Biochemist: The target is a CENP-V/GFA domain-containing protein from Pseudomonadota, with this sequence: MTVITCNCGETEAHFSSTKPLFRLICCCNDCNTILHWAAWKQNRPFYPAFQGIDKIYMENSLKIVKGEQNLRWIKITEDSVCLRGLAVCCYSSLFVENLSILGPNIACIDVDFCQVNGAEPCEITAQIFEKDVPSNREAAICQSFEGPRFMEGPEESQIWPSVIPTIIEAQSKEINTPEGFVSLRNIIEKSVNAYGWINLEGYNDNGALPIVLAEREAQQ

The starting design is a 67-residue minibinder: MTKREYANQIIDHIVEVAVKDGNIEARADLYINIMKTFLGTLFDDEFSEEIKQEFLDLLRERLKEVA

This is the structural model for those sequences.
């Protein structure tokens, strides 16, 4: 099993598989917005570094073994189909569900923002959405990746031809979830029914999010 | 690669997976739904509804050929 633990250890999930489907570095604005918001919630130094976010993609079969009450889910906008799951005990970012291209059978893990153990090695296929990297900060954080790099996302990138067969194969399978394992969708629904959504607009305390947005505007 | 070429490549991959899976006739709606998802996300702003239907009809034909 692949074991996902939040940084404080109070929230833990198990994926039934040990083999990542693929692995990407994503530089998109939305991923970085969540990074800055989580740091602000933790009273950590507000570092406006823009960075590539290491993501592994797993068969969507998991269970929450500890701290399920700590899970909260964010939409960046009301219309977002990309849902982001955090453990609010320490504001570790754990999961992403993106039904727009990955479909219901693939779950995403934010490797840089939680503890991941028991996953088999998986090479990073590419770094994508580099167009979102601010020009005055682009080199220091994102240049450590020596593999293929792309300005655009899935629809304009050559990366998707290399992962599309894997995505189609995953979507074509009936996921054989062991007893007690469920999909992210089931976990999201349970959490949202119990606790609602985190609304970034409704959390207008001291302007952490506006500071992030202002810095990004100034840097563009 | 043009958006049409990319859509055709996705159809090729779906057909390849369908052949590998077997039982194509019983599973045809599953493969059509996979293509609908790509047309409704990756290609939503790129193709008219008529062109989207063209690709679905093409996939349906391809699946019959290999069934």
């Amino acid at each position: 099993m692949t074991v996902i633990t939040c940084n404080c250890g109070e929230t833990e999930a198990h994926f039934s598989s040990t083999k990542p489907l693929f692995r990407l570095i994503c530089c998109c604005n939305d991923c970085n917005t969540i990074l800055h918001w989580a740091a602000w919630k933790q009273n950590r130094p507000f570092y406006p570094a823009f960075q590539g976010i290491d993501k592994i993609y797993m068969e969507n079969s998991l269970k929450i073994v500890k701290g399920e009450q700590n899970l909260r889910w964010i939409k960046i906008t009301e219309d977002s189909v990309c849902l982001r799951g955090l453990a609010v005990c320490c504001y570790s970012s754990l999961f992403v569900e993106n039904l727009s291209i990955l479909g219901p059978n693939i779950a995403c893990i934010d490797v840089d923002f939680c503890q991941v153990n028991g996953a088999e090695p998986c090479e990073i296929t590419a770094q994508i959405f580099e167009k979102d990297v601010p020009s005055n900060r682009e080199a220091a954080i994102c240049q450590s990746f020596e593999g293929p790099r792309f300005m655009e996302g899935p629809e304009e990138s050559q990366i998707w031809p290399s992962v599309i067969p894997t995505i189609i194969e995953a979507q074509s399978k009936e996921i054989n979830t062991p007893e007690g394992f469920v999909s992210l969708r089931n976990i999201i629904e349970k959490s949202v029914n119990a606790y609602g959504w985190i609304n970034l607009e409704g959390y207008n305390d001291n302007g952490a999010l506006p500071i992030v947005l202002a810095e990004r505007e100034a840097q563009q | 690669m043009t958006k049409r070429e990319y859509a055709n490549q996705i159809i090729d991959h779906i057909v390849e997976v369908a052949v590998k899976d077997g039982n194509i006739e019983a599973r045809a709606d599953l493969y059509i739904n996979i293509m609908k998802t790509f047309l409704g996300t990756l290609f939503d702003d790129e193709f008219s509804e008529e062109i989207k239907q063209e690709f679905l009809d093409l996939l349906r034909e391809r699946l019959k050929e290999v069934a």

How does it sit on the target?

Structural biologist: All structures and binding effects here are model predictions, with no assay behind them. Two binder helices lie against a helical stretch of the target. From the first, Y6, H13, I14 and V17 cover the target's P161, P165, I168 and E169, while K20 forms a salt bridge with target E169 and D21 hydrogen-bonds to target S172. From the second, L30, I34 and F38 meet the target's I164, I168, Q171 and S172, and T41 and L42 reach its loops at S100 and E155.

Biochemist: What happens with I10R in the binder's first helix?

Structural biologist: I10 only grazes the target's I164 and I168. The predicted effect is negative, and the variant has no reliable pose. Arginine probably sits poorly beside two hydrophobic side chains.

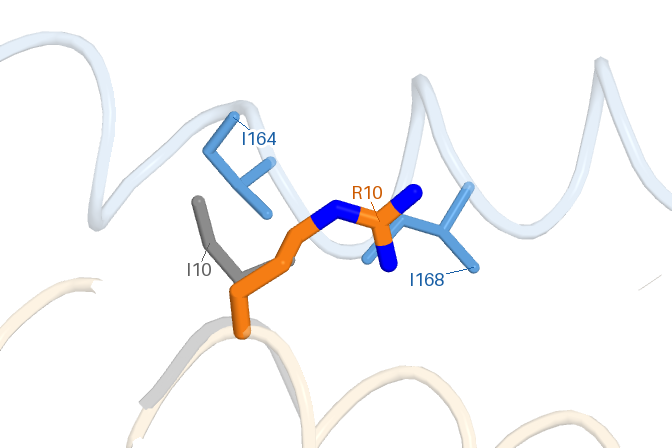
I10R is overlaid on the parent's pose, with the old side chain gray, the new one orange, and target I164 and I168 blue. Here and below, any dashes link polar atoms that lie close in one sampled model; some don't hold up in repeat predictions, and the text doesn't count them.

Biochemist: And L30F together with L42Y?

Structural biologist: Both are in the second helix, where L30 rests against target S172 and L42 against target E155. The variant underperforms in silico. Its placement is uncertain; either ring might crowd the interface, but their effects cannot be separated.

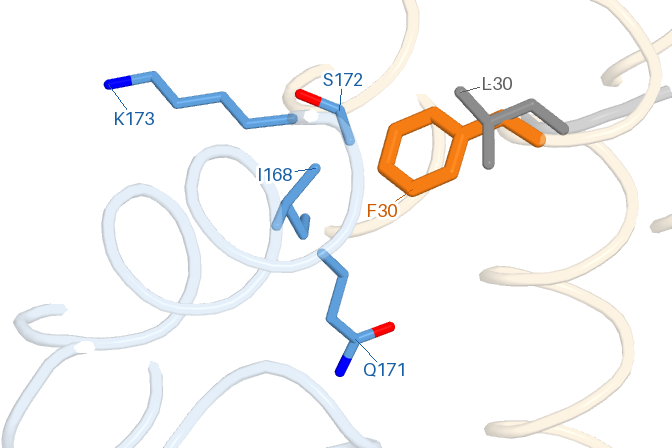
L30F is overlaid on the parent's pose near target I168, Q171, S172 and K173.

Biochemist: What about I34T, one turn along from L30?

Structural biologist: I34 lies against the target's Q171 and S172. Predicted affinity falls. No dependable contacts emerge, though the smaller, more polar threonine plausibly covers this end of the target helix less well.

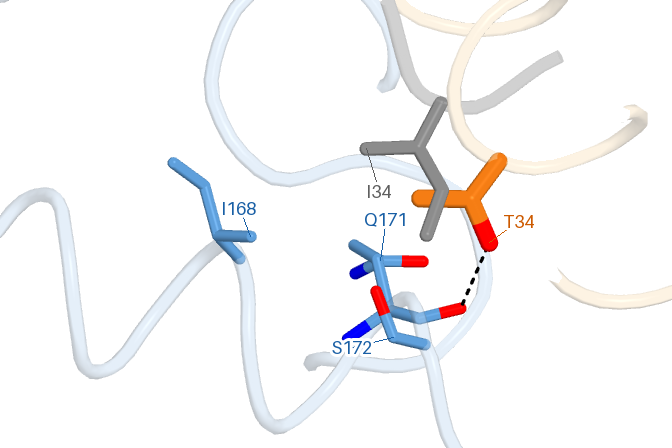
I34T is shown with target I168, Q171 and S172.

Biochemist: Suppose the mutation is I34Q, paired with V19K?

Structural biologist: V19, in the first helix, has no consistent target contact, while I34 meets target Q171 and S172. The pair is expected to reduce affinity, and the binding geometry is unresolved. A polar residue at 34 may again be the trouble, but V19K could contribute.

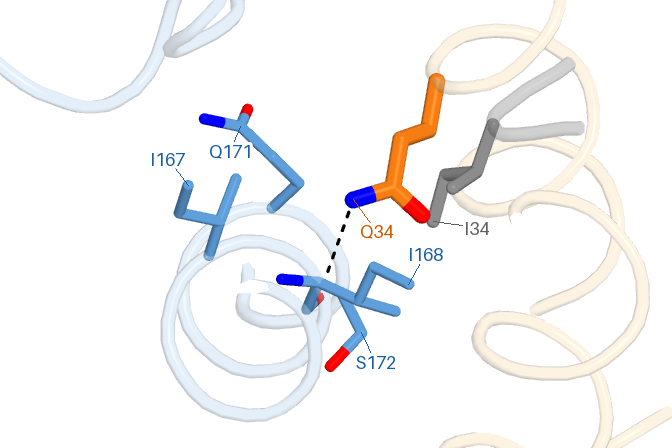
I34Q appears beside target I167, I168, Q171 and S172.

Biochemist: How does I14F with L30N fare?

Structural biologist: I14, in the first helix, leans on target I168, and L30 on target S172. This variant underperforms the parent sequence in silico and cannot be placed reliably. Extra bulk at 14 or lost hydrophobic surface at 30 could be responsible.

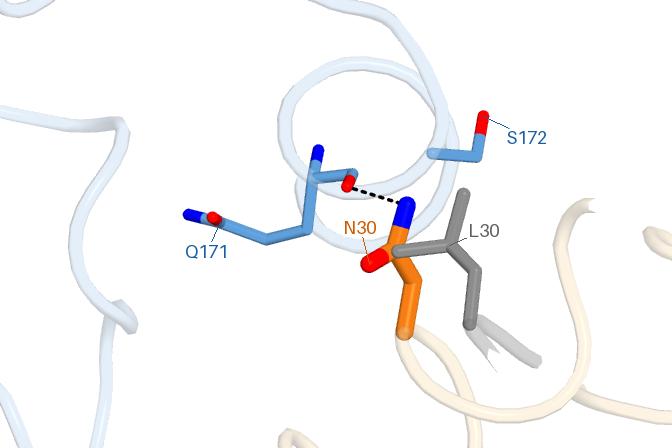
L30N is shown with target Q171 and S172.

Biochemist: Back at position 10, what does I10E do?

Structural biologist: It replaces the isoleucine that brushes target I164 and I168, and predicted affinity drops. There is no trustworthy pose, but since both charges fare worse, the position probably needs a nonpolar side chain, perhaps partly for the binder's own fold.

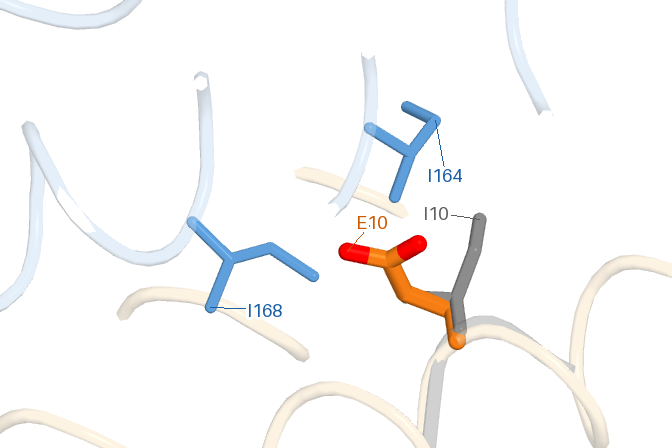
I10E is overlaid on the parent's pose beside target I164 and I168.

Biochemist: And Y31Q, in the second helix?

Structural biologist: Y31 makes only glancing contact with target S172. The predicted effect is negative, with no settled pose. So faint a contact does not explain the result.

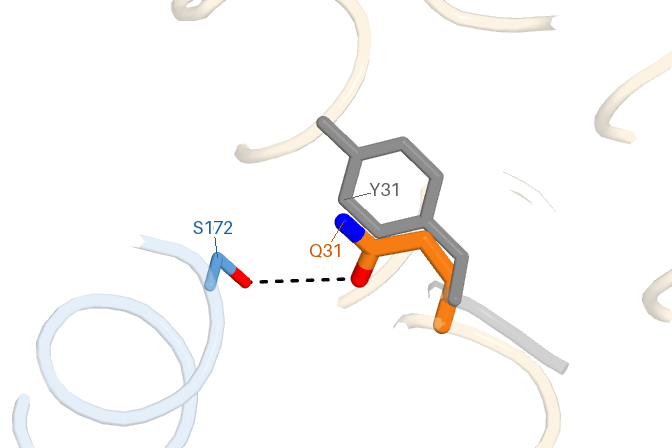
Y31Q appears next to target S172.

Biochemist: What about T37R, further along that helix?

Structural biologist: T37 just reaches L99 and S100 in a target loop. Predicted affinity rises sharply, and this variant becomes the parent sequence. R37 lies against target S100 and G103, while binder F38 gains target I167 and binder T41 gains target I101. Binder Y6 loses its packing against target P161, and T41 its hydrogen bond to the target's S100 backbone. Arginine's length probably lets it span the gap to the loop and settle its neighbours closer.

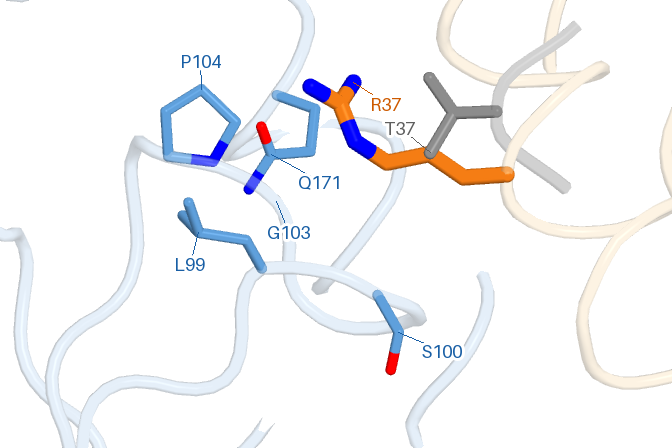
T37R is shown with target L99, S100, G103, P104 and Q171.

Biochemist: On that parent sequence, what does L42Q do?

Structural biologist: L42 now nestles against the target's I101 and P154. The mutation is expected to reduce affinity greatly. No clear pose results, but an amide is probably a poor partner for those nonpolar loop residues.

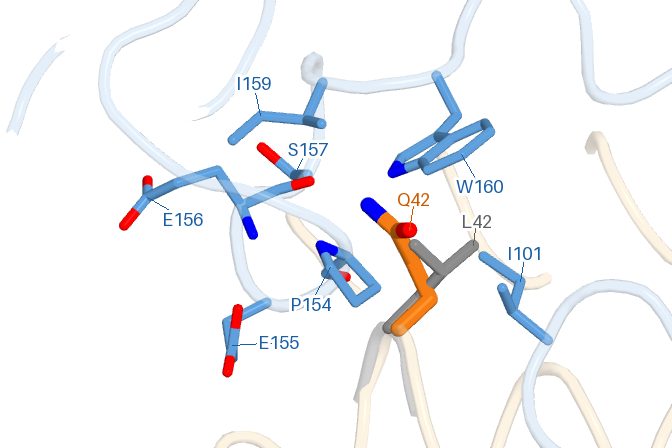
L42Q is overlaid on the parent's pose near target I101, P154, E155 and W160.

Biochemist: And I14D?

Structural biologist: I14 still contacts target I168. The predicted effect is strongly negative, and the binder's position becomes uncertain. Aspartate likely removes a hydrophobic contact while adding a charge that is costly to bury.

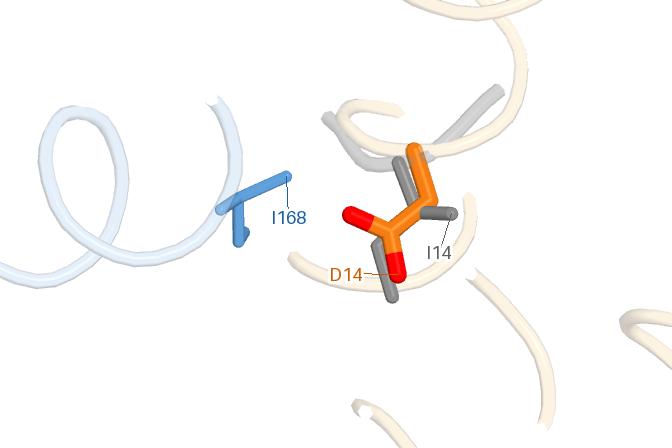
I14D is overlaid on the parent's pose beside target I168.

Biochemist: How about F38M, in the second helix?

Structural biologist: F38 sits among the target's I101, I164, I167 and I168. The variant underperforms by a wide margin in silico and lacks a reliable pose. Methionine is hydrophobic too, so this isoleucine cluster seems to favor the breadth and rigidity of a ring.

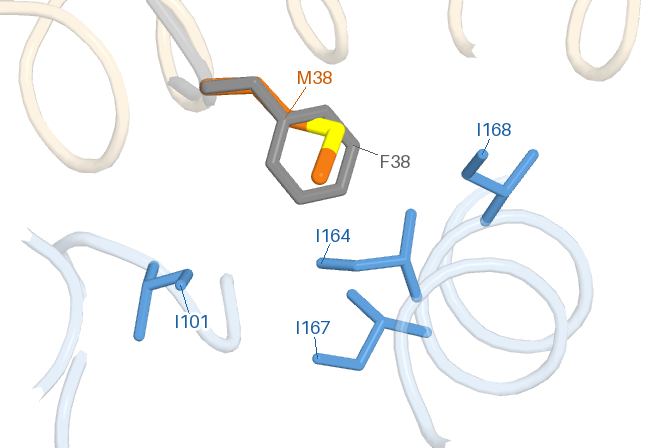
F38M is overlaid on the parent's pose among target I101, I164, I167 and I168.

Biochemist: What happens with Y6L, early in the first helix?

Structural biologist: In the parent sequence, Y6 skims the target's Q158, W160, P161 and I164. The mutation is expected to enhance affinity and is carried forward. L6 settles against target W160, as does binder L42, and binder R37 gains a hydrogen bond to target Q171. Leucine, smaller and lacking a hydroxyl, may fit the tryptophan more snugly.

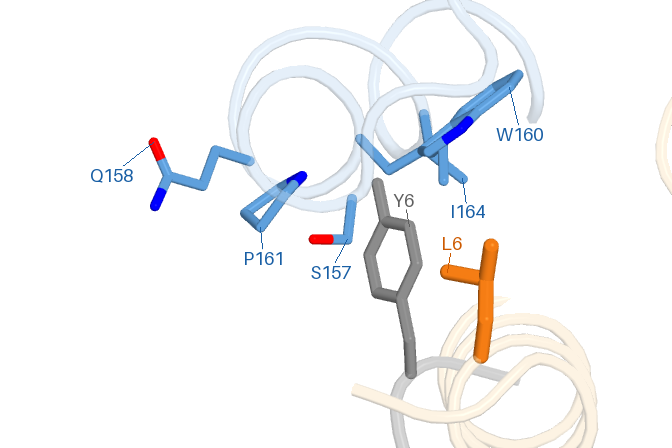
Y6L is shown with target S157, Q158, W160, P161 and I164.

Biochemist: And R37W?

Structural biologist: R37 touches target S100 and G103, and hydrogen-bonds to the target's Q171 and L99 backbone. Predicted affinity falls steeply, so arginine stays. W37 keeps the backbone bond and spreads along the target loop from L99 through G103, while binder T41 regains its bond to the target's S100 backbone. The Q171 bond and the positive charge are gone, but the contacts do not clearly explain so large a loss. Touching more of the loop is evidently not enough.

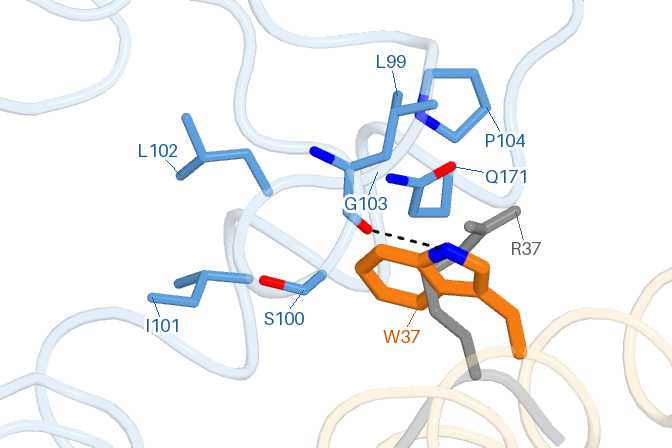
R37W appears with target L99 through P104 and Q171.

Biochemist: What about L6F combined with V17Q?

Structural biologist: In the first helix, L6 contacts target W160 and V17 contacts target I168. The variant outperforms in silico and becomes the parent sequence. F6 stays against W160, and Q17 reaches target E169 as well as I168. Binder R37 loses its hydrogen bonds to target L99 and Q171, suggesting that neither is essential. Aromatic packing at 6 or longer reach at 17 could help, but neither mutation can be credited alone.

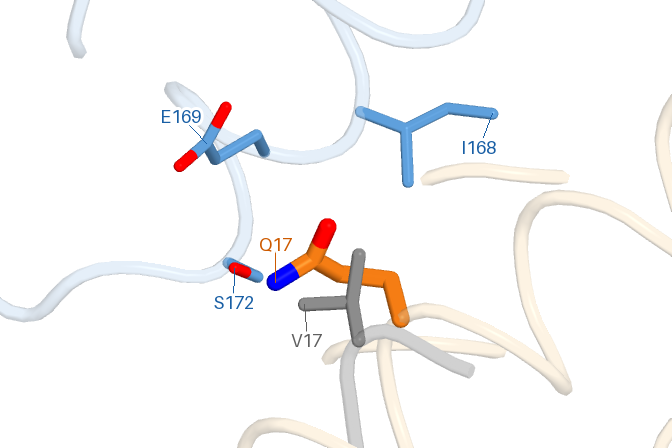
V17Q is shown with target I168, E169 and S172.

Biochemist: What does I34R do?

Structural biologist: I34 still rests on target Q171 and S172. The predicted effect is strongly negative, so isoleucine remains. The variant has no dependable pose. Taken with threonine and, less directly, glutamine, it suggests that this site wants a compact hydrophobic residue despite its polar neighbours.

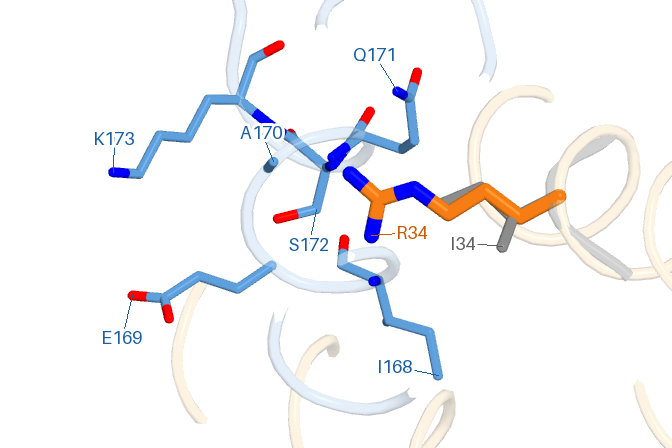
I34R is overlaid on the parent's pose near target I168 through K173.

Biochemist: Which design ranks highest overall?

Structural biologist: The one carrying Y6F, V17Q and T37R relative to the start, which it far outperforms in silico: MTKREFANQIIDHIVEQAVKDGNIEARADLYINIMKRFLGTLFDDEFSEEIKQEFLDLLRERLKEVA

Its interface is predicted with confidence, running from the target's S100 loop and W160 along the helix to S172.

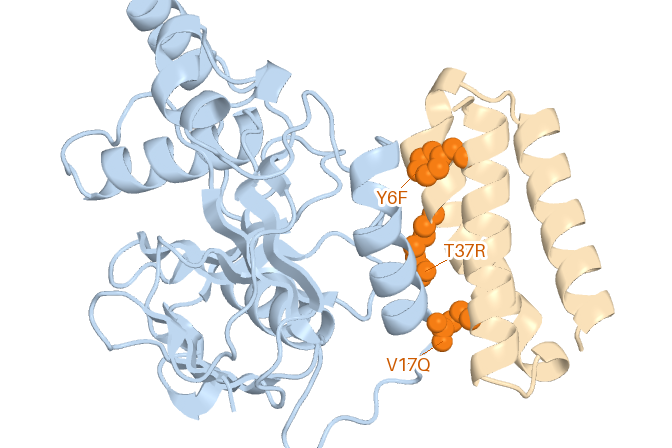
The final complex has the target in pale blue, the binder in pale orange, and side chains that differ from the start as orange spheres.

Biochemist: So what does this target want from a binder?

Structural biologist: The predictions favor a hydrophobic centre, with the binder's F38 ring in the target's isoleucine cluster, I14 on target I168, L42 against target I101 and W160, and I34 beside target Q171 and S172. At binder position 37, facing the target loop, they strongly prefer arginine to threonine or tryptophan. Position 6 does well with a nonpolar side chain against target W160, either leucine or, in company with Q17, phenylalanine. Binder D21 and R27 hydrogen-bond to target S172 in both the starting and final designs, though no variant probes them.

On the binder, the predictions argue against charge at 10, 14 or 34, polar replacements at 34 or 42, methionine at 38 and glutamine at 31. Keeping L30 looks prudent, although it changes only alongside other mutations.